Substitutions in a nanobody against an HTH domain-containing protein

The starting design was a nanobody (VHH) with no settled position on its target, an HTH domain-containing protein from Eubacteriales. Every structure and outcome described here came from computation, and none was measured at the bench.

The target, possibly a single domain of the protein: MTICRWFWMWQTADELLAGVEHTETKAEQAEKLILDLLADGKQMLSADIDKAAAQRGISARTVRTAKQSLGNKLISERSGTQWLLSLKTE

The starting nanobody: QVQLVESGGGLVQPGGRLRLSCAASGFDLDFMEIQWYRQSPGTERELVAAINLELDPTDYGDSVKGRFTISRDNAKTTVYLEMNSLKPEDTATYYCSASDDDEQYWGRGTQVTVSS

Predicted starting complex, target first:
């Protein structure tokens, strides 16, 4: 069977040669959380994203940095006096 | 203590333009929404424009979309309303407002009059 799956192509030699565990920063954790929460076209209040992050020990300032890092991948829409976030469709 | 100071109002002819300024202090702007509201005598206060300072998204009232632009100057903590193609129906007192999850704060207002 000639199924070509190059799993090692996703694991670089640099990661192996480094020989150390990569510890995610709080900002990286926040970005992953935001992407997970907004997956599959979901829309959430920006404040509810902040609450979910706080439950995981991620500060509001770190979440703000992560939202800004995602930048133009996020859509913000005003609803009443609150802002809803979603991911842009490609 | 939160302070909002509006300026830039005045009398202008139809088709004219004005730029309103709102100088904001006493809070962390990065977590606030700044709005412009307006009110004519005998009417309810109407949202004109809003900007959320977290990511700078904007929203506009339908009657001003395409003619007005809200923006900010981070270095001076000032929010602006650029008003173009002004009409007599834009005549109102314009209020700067700031809000967070808990509170809403108001300026004293500035008069805009569009008349021949």

Residues are numbered sequentially along each chain, without an antibody numbering scheme, and all substitutions belong to the binder.

E54D, in CDR2, ranked about the same as the start. It shortened an acidic side chain by one carbon, but neither version could be placed reliably, so there were no contacts to compare. The start remained the running best.

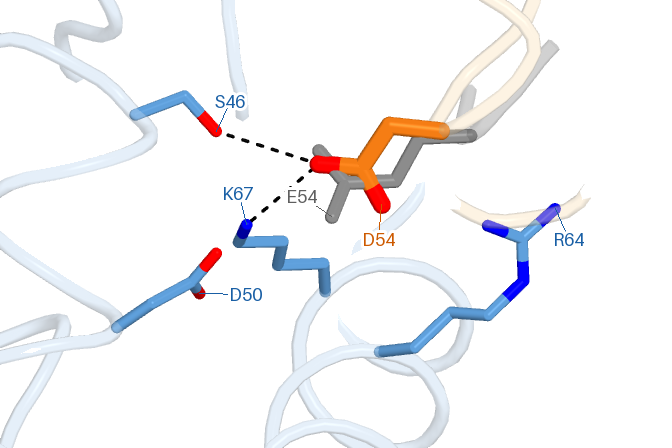
E54D near target S46, D50, R64 and K67, with the old side chain in gray, the new one in orange and target residues in blue. Each close-up shows one of several predicted models, with close polar atoms joined by dashes; some don't hold up in repeat predictions, and the text doesn't count them.

N52E/D101A was predicted to stabilize the complex and became the running best. The nanobody now had a defined pose, with E52 in CDR2 lying against target W83, while A101 in CDR3 made no lasting contact. Glutamate's longer stem may suit the broad indole ring, although this design could not separate the two substitutions.

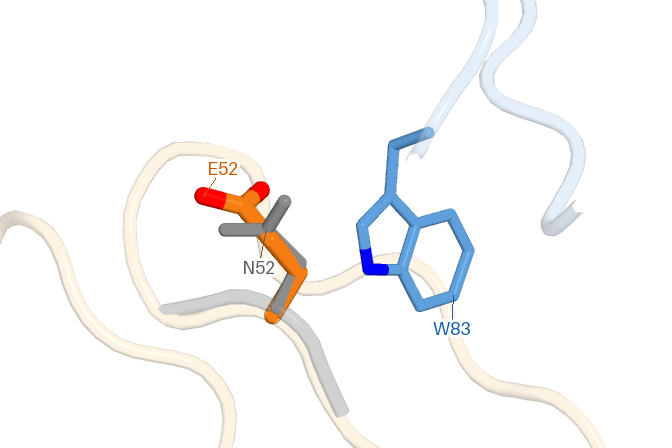
N52E beside target W83.

With E54W, the modelled interface deteriorated sharply. Binder E54 had rested against target R64 and K67, forming a salt bridge with K67 and a backbone hydrogen bond to target Q68. Tryptophan removed the charge and added bulk, either of which might explain why the pose became uncertain. E54 was retained.

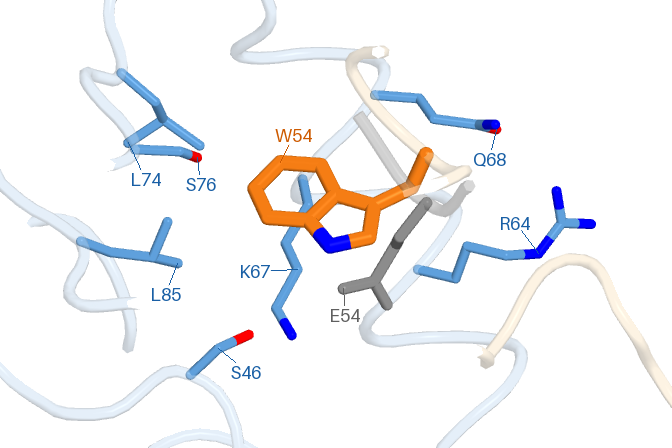
E54W among target S46, R64, K67, Q68, L74, S76 and L85.

The CDR2 pair L55F/T58F ranked far worse and was dropped. Binder L55 had leaned on target K67 and Q68, while T58 only grazed target W83. With phenylalanine at both positions, no reliable pose remained. The rigid rings may have fitted poorly, but neither could be blamed alone.

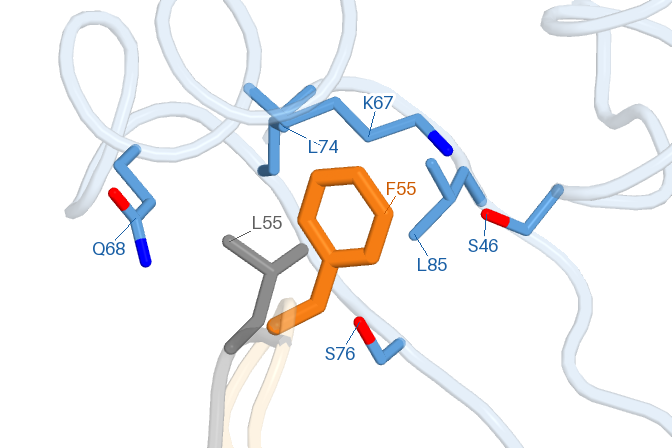
L55F, laid onto the earlier design's pose, with target S46, K67, Q68, L74, S76 and L85.

E54D, now tried on top of N52E/D101A, was computed to be favorable and was carried forward. Aspartate kept the packing and backbone hydrogen bond, and formed salt bridges with both target R64 and K67, where glutamate had paired only with K67. The shorter chain probably placed its charge better between them. Binder L55 also reached target L74, while D30 and F31 lost packing on the target helix and F31 gained a backbone hydrogen bond to target R64. A substitution that had been neutral in an unsettled nanobody thus mattered once there was a pose.

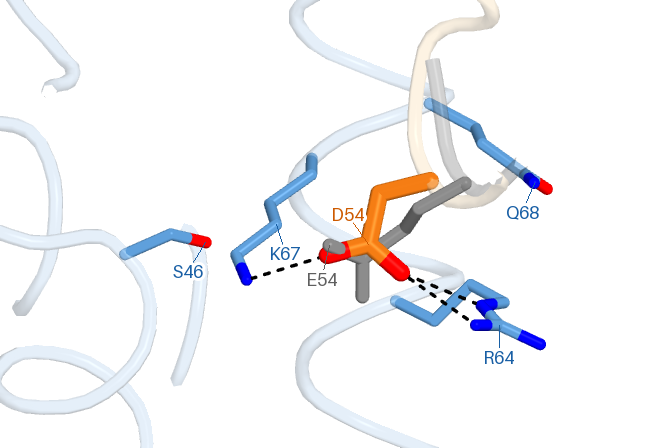
E54D with target S46, R64, K67 and Q68.

L55E/D59E, both in CDR2, was predicted to destabilize the complex severely and was discarded. Binder L55 had touched target K67 and L74, and D59 had lain against target R78. Afterwards the nanobody had no dependable placement. A charge beside the nonpolar target L74 was a plausible cost, though the longer acid at 59 may have contributed.

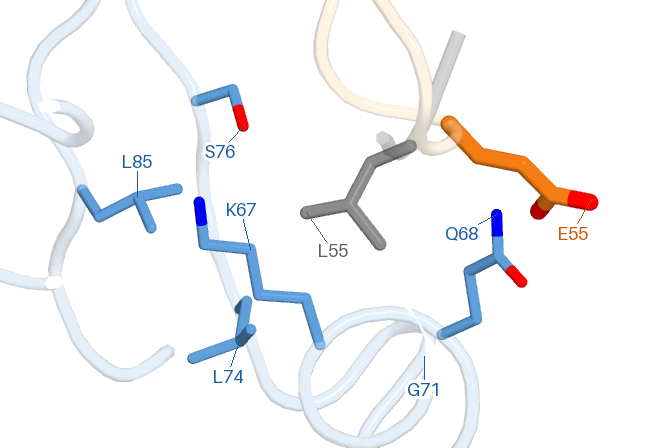
L55E, superimposed on the earlier design's pose, with target K67, Q68, G71, L74, S76 and L85.

The modelled interface improved with E33N, in CDR1, which joined the running best. Glutamate had made a salt bridge with target R78 and a hydrogen bond to target W83. Asparagine gave these up, stayed against W83 and hydrogen-bonded to the backbone of target T81. Nearby, binder D30 gained a salt bridge with target R64, and F31 traded its backbone bond for packing on target A60 and R61. The smaller, neutral amide may have let the whole loop settle more comfortably.

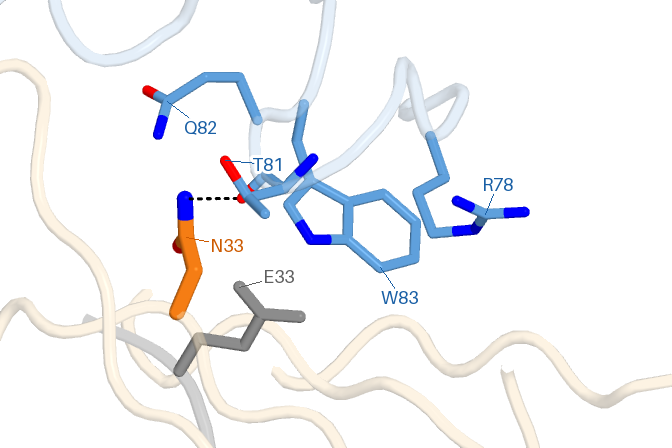
E33N with target R78, T81, Q82 and W83.

The design carrying L29F, in CDR1, was predicted to bind much more weakly and was set aside. Neither leucine nor phenylalanine touched the target consistently, so the contacts did not explain the result. The larger ring might have disturbed the loop from within.

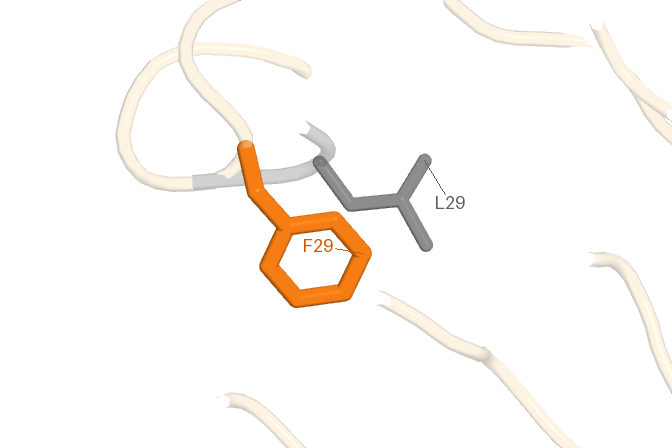
L29F, with no target residue close enough to be drawn.

D30T/I51K was computed to be strongly unfavorable and was not kept. Binder D30 had formed salt bridges with target R61 and R64, whereas threonine made a backbone hydrogen bond to target Q68 in a shifted pose. Binder N33 and Q35 also lost their hold on target T81. Position 51, in CDR2, only brushed target W83 before and after, but this isoleucine usually faces a nanobody's core, where lysine could have been disruptive.

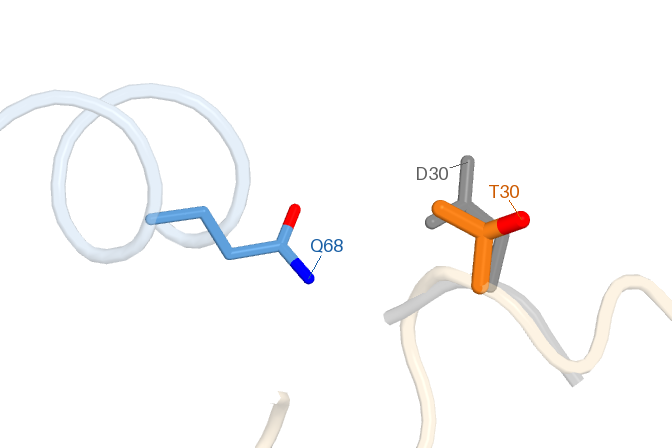
D30T near target Q68, with the old binder laid onto the new pose.

L55H ranked far worse, so leucine stayed. Its packing against target K67 and Q68 gave way to an unresolved pose. This time position 55 had changed alone. Together with the phenylalanine and glutamate designs, the result suggested that a branched aliphatic side chain suited the hydrocarbon stems of these target residues better than a ring or a charge did.

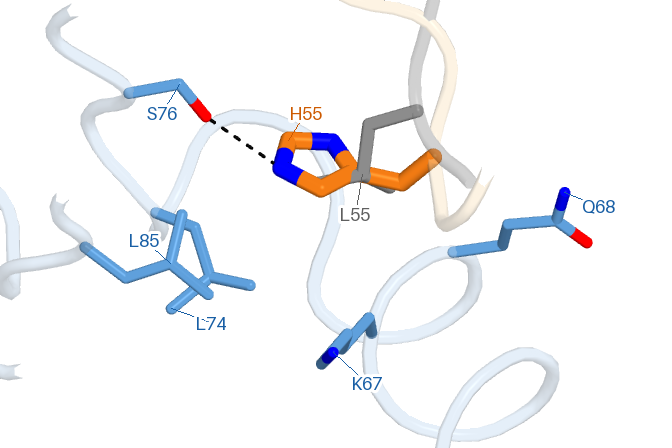
L55H among target K67, Q68, L74, S76 and L85.

D59E/D102T made the modelled interface deteriorate greatly and was rejected. Glutamate at 59 preserved both the packing and the salt bridge with target R78, and position 102, in CDR3, had no stable contact in either form. The losses lay elsewhere: binder L47, L55 and S99 came away from target R78, Q68 and T81, respectively. Accommodating a longer acid may have nudged the surfaces apart, though an indirect effect of D102T was also possible.

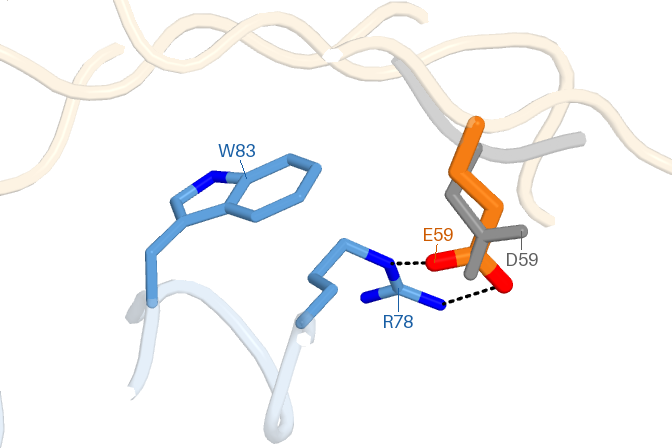
D59E beside target R78 and W83.

With I34M/L53K, the nanobody was predicted to bind more tightly, and both substitutions were carried forward. Binder L53, in CDR2, had hardly reached target R64. Lysine made a backbone hydrogen bond to that residue and a salt bridge with target D50, which apparently outweighed the nearby positive charge of target K67. Position 34, in CDR1, made no persistent contact either way. The contacts pointed to L53K, but it was never tested alone.

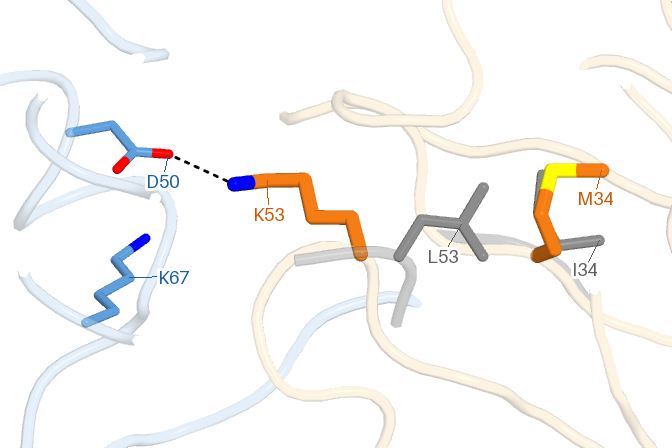
L53K and I34M with target D50 and K67.

D30S left the predicted stability essentially unchanged, and the running best kept aspartate. Serine lost the salt bridges with target R61 and R64, but retained the backbone hydrogen bond to R64 and added another hydrogen bond to it. A small polar residue seemed sufficient, so lost charge alone was unlikely to explain the earlier D30T/I51K result.

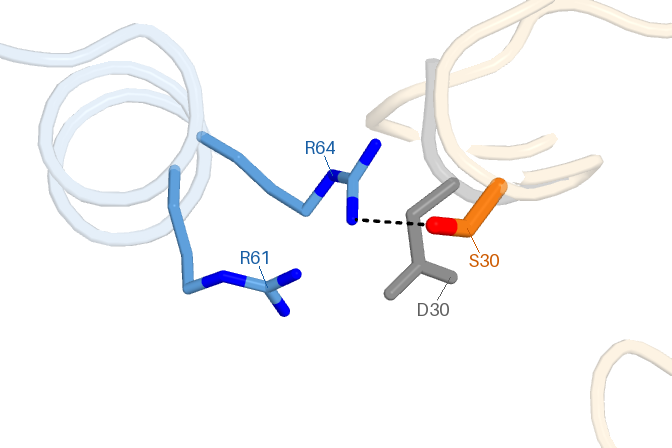
D30S beside target R61 and R64.

D59Q/D100Q was computed to be unfavorable and was left behind. Glutamine at 59 still lay against target R78 but could not form the salt bridge, and position 100, in CDR3, lost its backbone hydrogen bond to target Q82. Binder N33, Q35 and S99 all let go of target T81. New contacts, including a hydrogen bond from binder Y37 to target R78, apparently did not compensate.

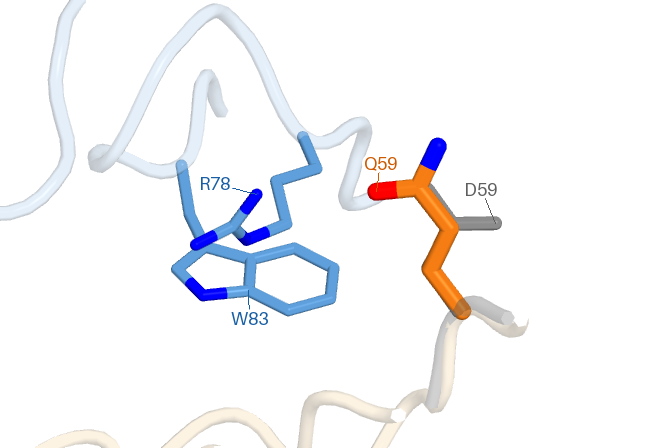
D59Q beside target R78 and W83.

E52N, a return to the starting residue, was predicted to destabilize the complex greatly, so glutamate remained. Both side chains rested on target W83, but binder D54 lost its salt bridge with target R64 and gained a hydrogen bond to target S46. This reversal isolated the importance of E52, which may have helped to position the neighboring part of CDR2.

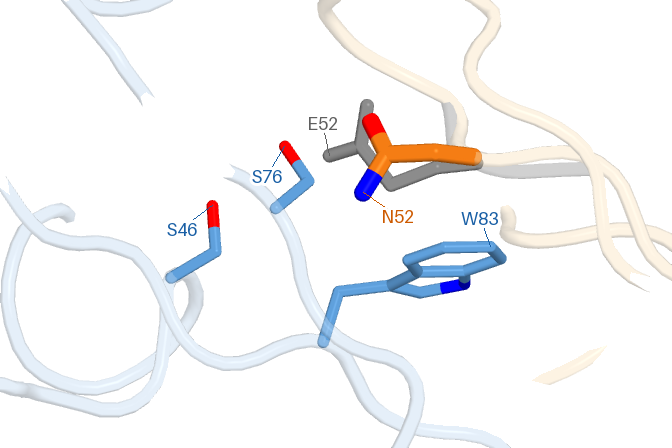
E52N with target S46, S76 and W83.

F31D, in CDR1, ranked level with the running best and was not adopted. Phenylalanine had covered target A60 and R61, whereas aspartate found no steady partner despite the nearby arginines. That packing therefore seemed dispensable.

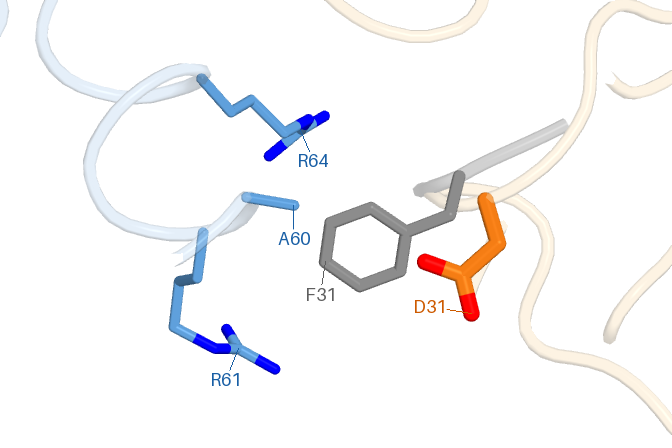
F31D with target A60, R61 and R64.

The best design overall was E33N/I34M/N52E/L53K/E54D/D101A, which ranked far better than the start and had a confidently predicted interface.

Its sequence: QVQLVESGGGLVQPGGRLRLSCAASGFDLDFMNMQWYRQSPGTERELVAAIEKDLDPTDYGDSVKGRFTISRDNAKTTVYLEMNSLKPEDTATYYCSASDADEQYWGRGTQVTVSS

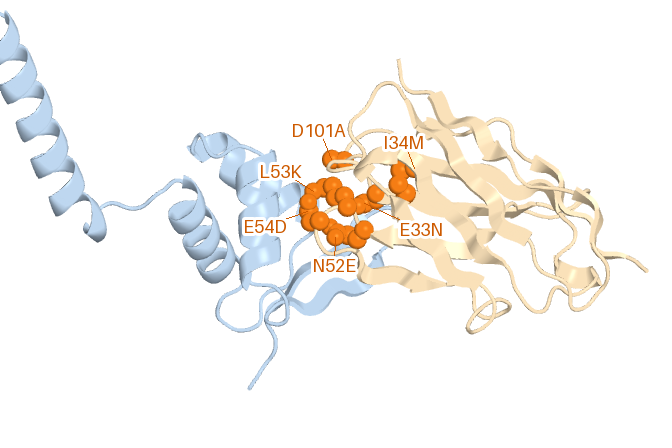
The whole final complex, with the target in pale blue, the binder in pale orange and the side chains that differ from the start as orange spheres.

Against this largely basic site, the predictions favored a binder anchored by CDR2. They preferred glutamate at 52 against target W83, the short acid aspartate at 54 between target R64 and K67, and leucine at 55 against target K67, Q68 and L74. Lysine at 53 facing target D50 and aspartate at 59 facing target R78 were also supported, though only by paired substitutions. In CDR1 they favored a small amide at 33 for the backbone of target T81, with binder Q35, S99 and D100 holding the same stretch of the target, while position 30 tolerated serine and 31 tolerated aspartate. They argued against a bulky aromatic at 29 or 54, asparagine at 52, a ring or an acid at 55 and, less certainly, lysine at 51 or a longer side chain at 59.